User: A cysteine from the classic CxxC motif lies in this site on a thioredoxin family protein from Halobacteria. What does a 65-residue minibinder need there?

Target: MTANGGNGGGSLENERDKCGRSVPASVSDNPEKPLRVENADKLHEVIAAHGLVLVDCYTNGCTLCQAIEPVVGNVARATDATVVMVNPGNDLSLVERYNIRSVPTLLLFEDGNLVGRMADGFRGTDAVVAFVEETAS

Starting binder: PPNGAAHAAFRYLVELYRAKKRGDEKSAKKNKKEVLRLLEEAYKSGEFSKEDVENYKKQIEKILQ

Structure prediction before any mutation:
């Protein structure tokens, strides 16, 4: 059973948004690579569609944001989290809603609720995986 | 190395937003000046495209409405 996640990076395994049903062939419908979304509306659609979402808030030209991009890609592969990247400079409602003061900022959503954040500079893959796994229920 | 002009532009845009929301016009003027200066620096350094600069200017306009 193949599912499409809606990004162009994967072939068939991440092209479907899902109702979250158990599927014997593949237990994960989340994309293997981070999704990019343009604004709060699209971000909230992803948060609503998936049970566990890690959001990477970045801005263009940010060296630390660029350095953490492979880390969040590894997290997408190592955890059940759907990983989404958004630029809050394009939609300041995100800055207000999530009190974003700096980039990069990682936000973890579980079942549509913000359950954790990391805004403390660079963290490696193991630290972010632990954050996701320990913060999620 | 320290963060570049693009990173600083985002931070000052946030501070402009927060100053305006609380009615602090003095801080809003100061932060607006810093964002505009940093947009120029980020563009000249290649950190920002023209579209990035235009987006920031649009966001500044929205904040100051």
């Amino acid at each position: 059973m193949t599912a499409n996640g809606g990004n162009g990076g994967g072939s068939l395994e991440n092209e479907r948004d899902k109702c979250g049903r158990s599927v014997p062939a593949s237990v994960s419908d989340n994309p293997e690579k981070p999704l990019r979304v343009e604004n709060a509306d699209k971000l909230h659609e992803v948060i609503a569609a998936h049970g566990l979402v890690l959001v990477d808030c970045y801005t263009n030209g940010c060296t630390l944001c660029q350095a953490i991009e492979p880390v969040v890609g590894n997290v997408a592969r190592a955890t059940d989290a759907t990983v989404v990247m958004v630029n809050p400079g394009n939609d300041l409602s995100l800055v207000e809603r999530y009190n974003i003061r700096s980039v990069p900022t990682l936000l973890l959503f579980e079942d549509g609720n913000l359950v954790g954040r990391m805004a403390d500079g660079f963290r490696g893959t193991d630290a972010v995986v632990a954050f996701v796994e320990e913060t999620a229920s | 190395p320290p963060n570049g002009a693009a990173h600083a532009a985002f931070r000052y845009l946030v501070e402009l937003y927060r100053a305006k929301k609380r009615g602090d016009e003095k801080s809003a003027k100061k932060n607006k000046k810093e964002v505009l200066r940093l947009l120029e620096e980020a563009y000249k350094s290649g950190e920002f495209s023209k579209e990035d600069v235009e987006n920031y200017k649009k966001q500044i306009e929205k904040i100051l409405q």

Reply: All structures and effects on binding described here are computed, not measured. The binder faces the site with its first and third helices. Each step edits the parent, meaning the best design so far.

User: What does N55A do in the third helix?

Reply: Predicted binding is essentially unchanged. N55 hydrogen-bonds to target N90 and the backbone of target G89, while alanine makes no lasting contact. Those bonds appear dispensable, but the edit is not kept.

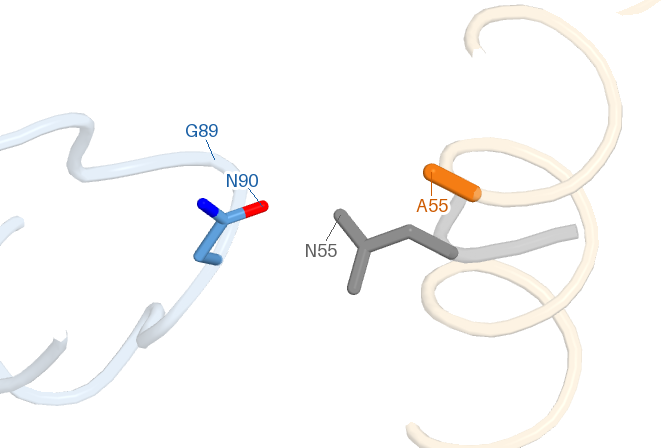
N55A beside target G89 and N90, with the old side chain gray, the new one orange and target residues blue. Throughout, dashed lines are the polar contacts of just the one model drawn; the text counts only contacts that most of the models share.

User: And F10I/R18L, in the first helix?

Reply: Predicted affinity is much lower. F10 nestles among target T59, P88, G89, V95, I100, S102 and V103, while R18 reaches target N99 and R101. The edited binder cannot be placed reliably. Isoleucine may fail to fill the ring's space, though either edit could be responsible.

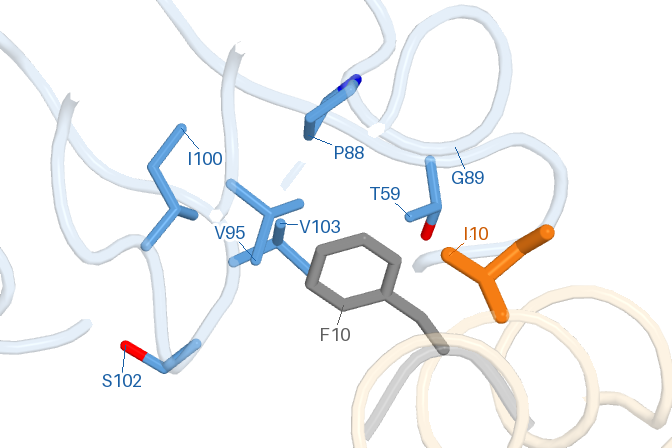
F10I among target T59, P88, G89, V95, I100, S102 and V103.

User: What about shortening a third-helix side chain with Q59N?

Reply: It is predicted to be tolerated, without a gain, so the parent stays. Both amides lie against target L92, and the hydrogen bond simply moves along the target backbone from N90 to G89.

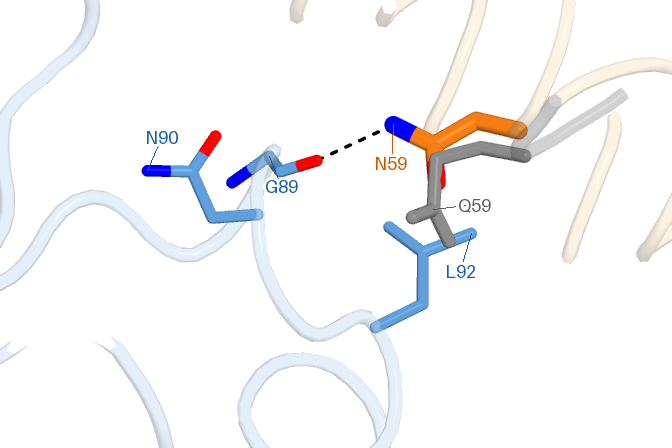
Q59N near target G89, N90 and L92.

User: How does R18F fare?

Reply: R18F is predicted to strengthen binding and joins the parent. Arginine hydrogen-bonds to target N99 but puts its positive charge near target R101. Phenylalanine gives up that bond and rests against target V95 and R101, plausibly relieving repulsion while covering nonpolar surface. Binder V14 also gains contact with target R101.

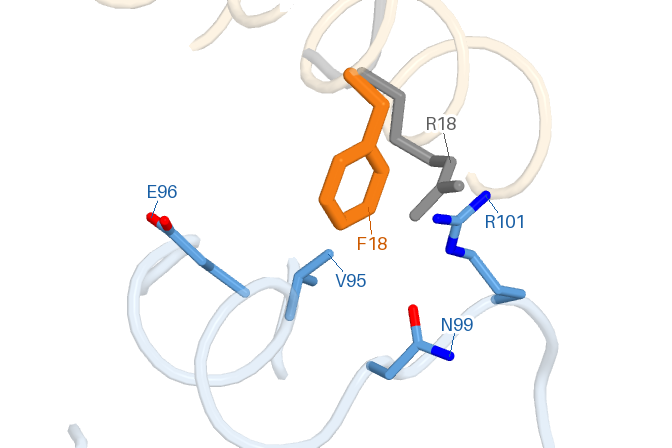
R18F with target V95, E96, N99 and R101.

User: What happens with Q59Y?

Reply: It brings a large predicted loss. In this parent, Q59 touches only target L92. Tyrosine keeps that contact, reaches target G89, and hydrogen-bonds to the target backbone at N90 and D91. The added contacts do not explain the loss, though a bulky ring may sit poorly against this loop.

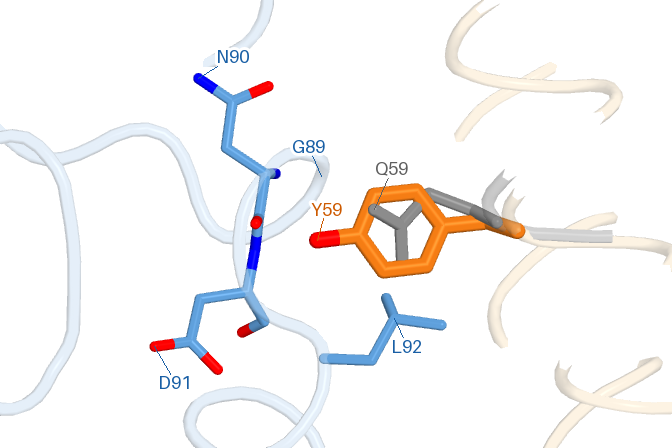
Q59Y beside target G89, N90, D91 and L92.

User: And Y17L/N55T, one edit on each contacting helix?

Reply: Predicted binding is improved, and both edits carry forward. Y17 touches target L92 and hydrogen-bonds to target E96, whereas leucine lies against target V95 and E96. At binder position 55, threonine trades a hydrogen bond to target N90 for simple contact. Smaller side chains may let the helices settle better, as binder Q59 now bonds to the target backbone, but neither edit can be credited alone.

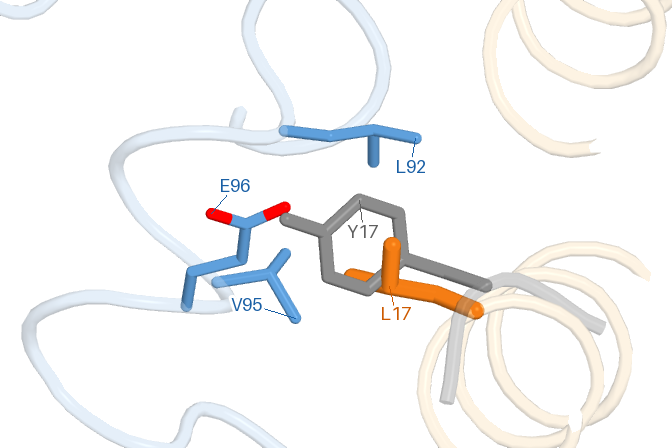
Y17L near target L92, V95 and E96.

User: What does D52T do in the third helix?

Reply: Predicted affinity stays about level, and the parent stands. Aspartate hydrogen-bonds to target N60, while threonine only grazes target N90. New bonds from the binder's N-terminus to target G61 and T63 may compensate.

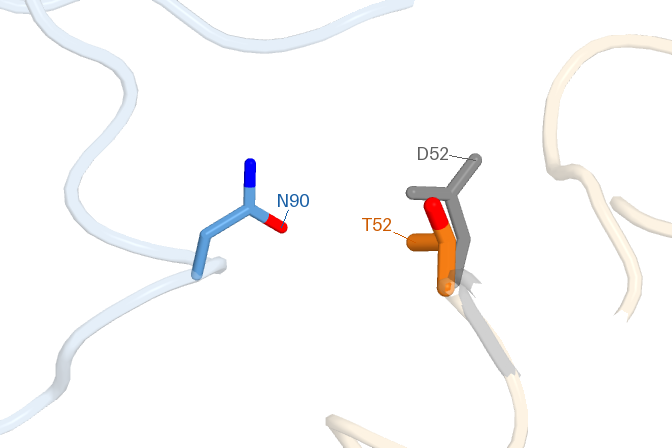
D52T near target N90, with the old binder overlaid on the new pose.

User: What does Q59N do on the current parent?

Reply: This time it is predicted to be advantageous, and it is kept. Glutamine bonds to the target backbone at G89 and N90; asparagine retains the G89 bond and the contact with target L92. Elsewhere, binder P1 and P2 gain backbone hydrogen bonds to target T63, while binder H7 loses its bond to target V103. The shorter amide's value seems to depend on the edits around it.

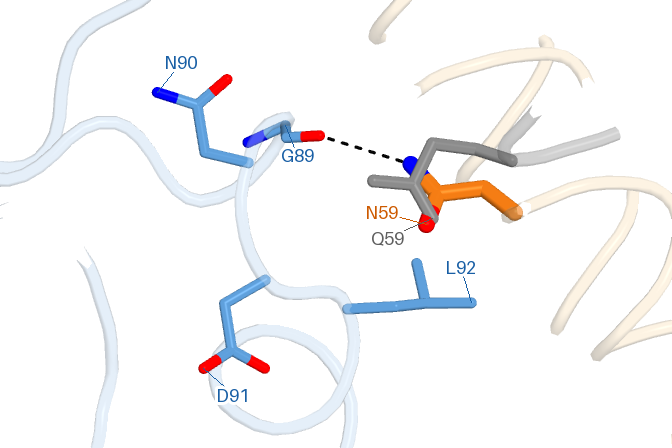
Q59N with target G89, N90, D91 and L92.

User: How about D52Y/N59S?

Reply: Predicted binding is sharply reduced. D52 only brushes target N60 in this parent, and tyrosine bonds to target N90 instead. Serine loses the bond to target G89 and scarcely reaches target L92. It may be too short, although this step cannot separate its effect from tyrosine's.

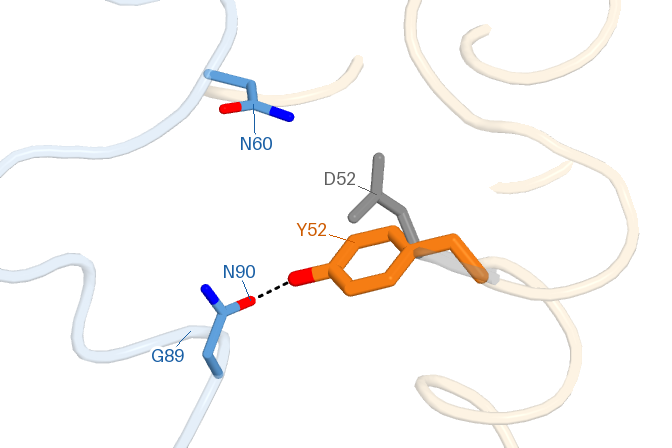
D52Y near target N60, G89 and N90.

User: And H7Q/F48Q, in the first helix and a loop?

Reply: The pair is predicted to weaken binding. Q7 stays against target C62, the motif cysteine, but bonds to the target backbone at V103 rather than N60. Q48 replaces the ring's contact with target N60 by a hydrogen bond. Binder P1 and P2 also let go of target T63, so the new polar contacts may not repay what is lost.

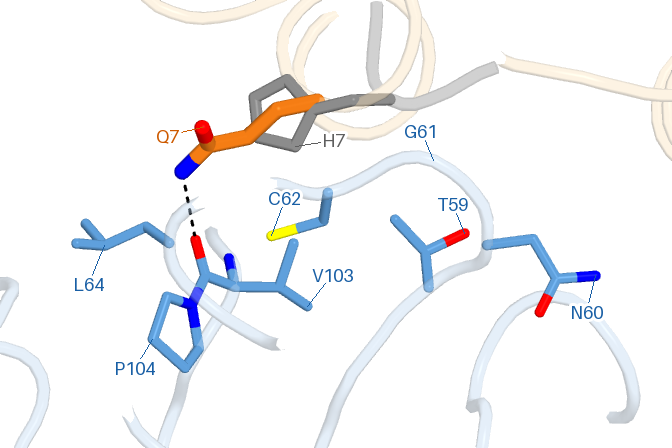
H7Q with target residues including N60, C62 and V103.

User: What about A8D/K58R?

Reply: Predicted binding is about the same, and neither edit is kept. These helical positions make no steady contact with the target before or after, which probably explains their tolerance.

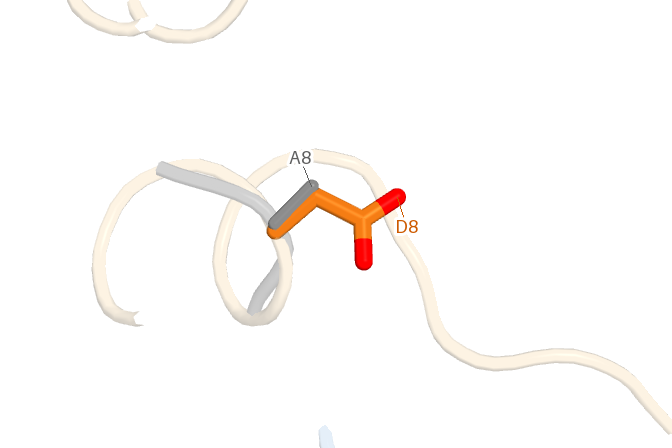
A8D, with no target residue near enough to draw.

User: What if Y56F removes a hydroxyl from the third helix?

Reply: That is predicted to be highly damaging. Tyrosine rests on target G89, whereas phenylalanine only skims target T59, and the binder's N-terminus loses bonds to target G61 and T63. The hydroxyl may help position the ring. Y56 hydrogen-bonds to target T59 in the starting design, but not in this parent, so the reason is uncertain.

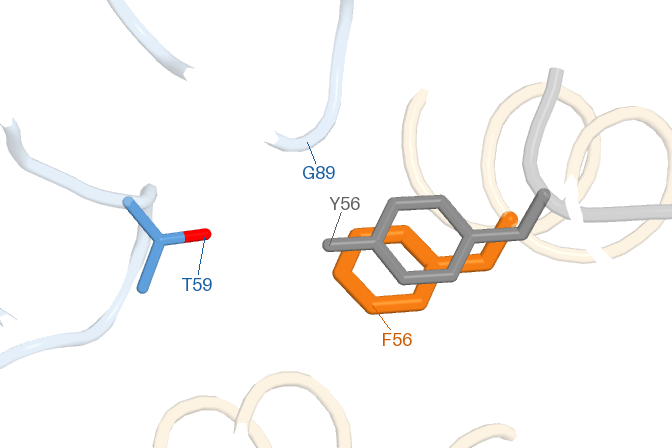
Y56F beside target T59 and G89.

User: And larger aromatics, with F48Y/Y56W?

Reply: Predicted affinity is far lower. Y48 keeps the contact with target N60 and adds a hydrogen bond to target N87; W56 stays on target G89 and bonds to target N90. These contacts leave the loss unexplained.

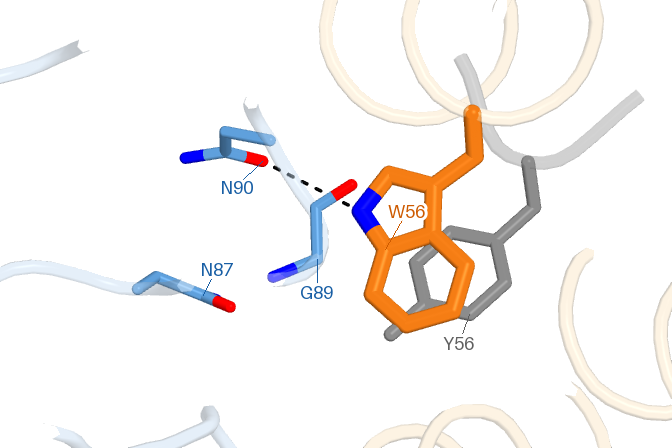
Y56W near target N87, G89 and N90.

User: What comes of adding charges with H7K/F18D?

Reply: The result is a predicted loss. K7 keeps touching target C62 and swaps the bond with target N60 for one to the V103 backbone. D18 forms a salt bridge with target R101 but gives up the ring's contact with target V95. Nonpolar coverage may matter more here than charge pairing, though the lysine clouds that inference.

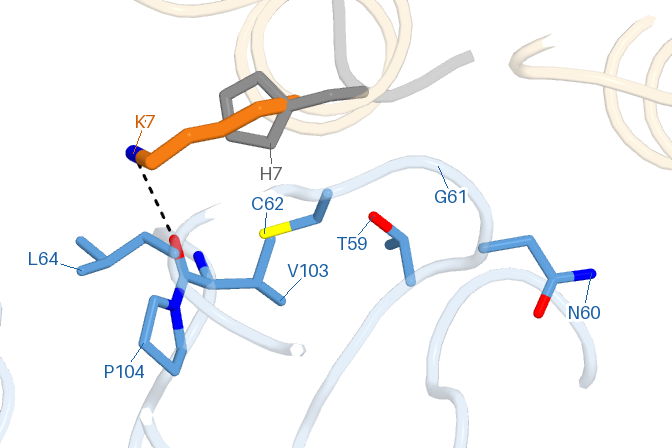
H7K with target residues including N60, C62 and V103.

User: How does T55H/N59F turn out?

Reply: It is predicted to weaken binding greatly. Histidine bonds to the target backbone at G89 and N90, residues that threonine hardly reaches. Phenylalanine spreads over target G89 through L92 but loses asparagine's hydrogen bond. As with Q59Y, a ring at binder position 59 may be too bulky, although histidine could share the blame.

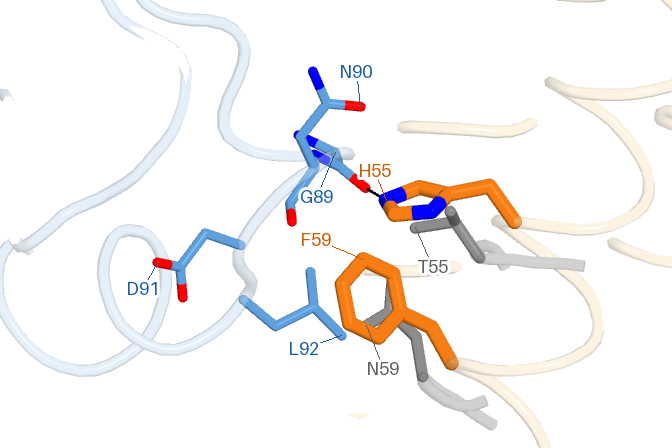
N59F and T55H beside target G89, N90, D91 and L92.

User: And V14Y, in the first helix?

Reply: Predicted binding is reduced. Valine sits against target V95 and R101; tyrosine also reaches target I100 and hydrogen-bonds to target N99. Meanwhile, the binder's N-terminus loses bonds to target G61 and T63, suggesting that the larger side chain shifts the helix.

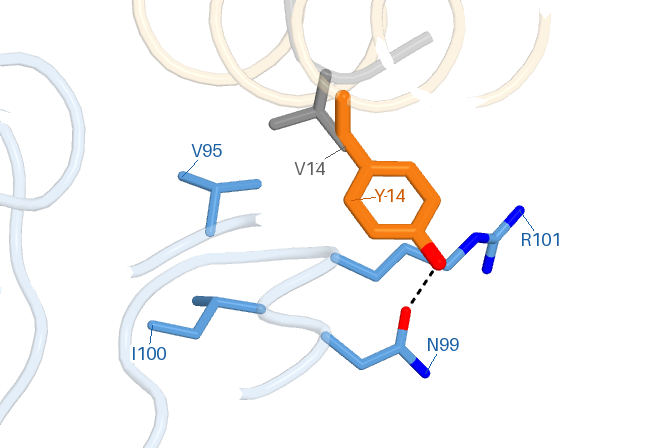
V14Y among target V95, N99, I100 and R101.

User: Which design is best overall?

Reply: The one carrying Y17L/R18F/N55T/Q59N. Its predicted affinity is much higher than the starting binder's, and its interface is modelled with confidence.

Final binder: PPNGAAHAAFRYLVELLFAKKRGDEKSAKKNKKEVLRLLEEAYKSGEFSKEDVETYKKNIEKILQ

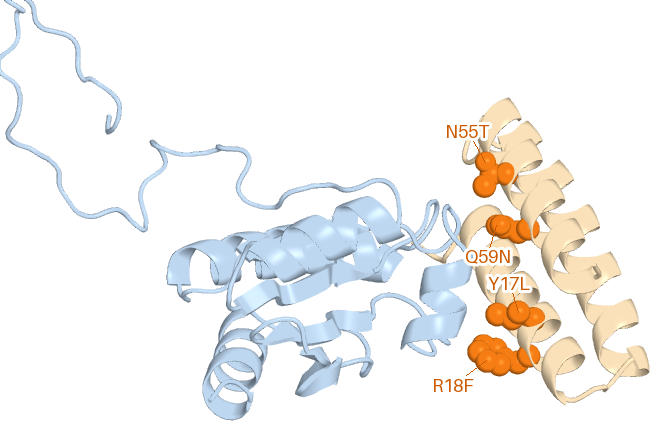
The final complex, with the target pale blue, the binder pale orange and side chains that differ from the start as orange spheres.

User: So what does this target want from a binder?

Reply: The predictions favor a largely nonpolar face on the first helix. Binder F10 sits among target P88, V95 and V103, compact V14 and aromatic F18 cover target V95 and R101, and binder L17 lies alongside. At the edges, binder H7 meets target C62, binder K21 pairs with target E96, and the N-terminal backbone bonds to target G61 and T63.

Further along the binder, they favor F48 against target N60, tyrosine at position 56 against target G89, and a short amide at 59 that bonds to the target backbone while touching target L92. Binder positions 8 and 58 tolerate the edits tried, and 52 and 55 accept small side chains.

They argue against rings at binder positions 14 and 59, replacing Y56 and, more tentatively, replacing F10 or placing a charge at 18. Extra contacts alone are a poor guide, since several edits add hydrogen bonds and still lower predicted affinity.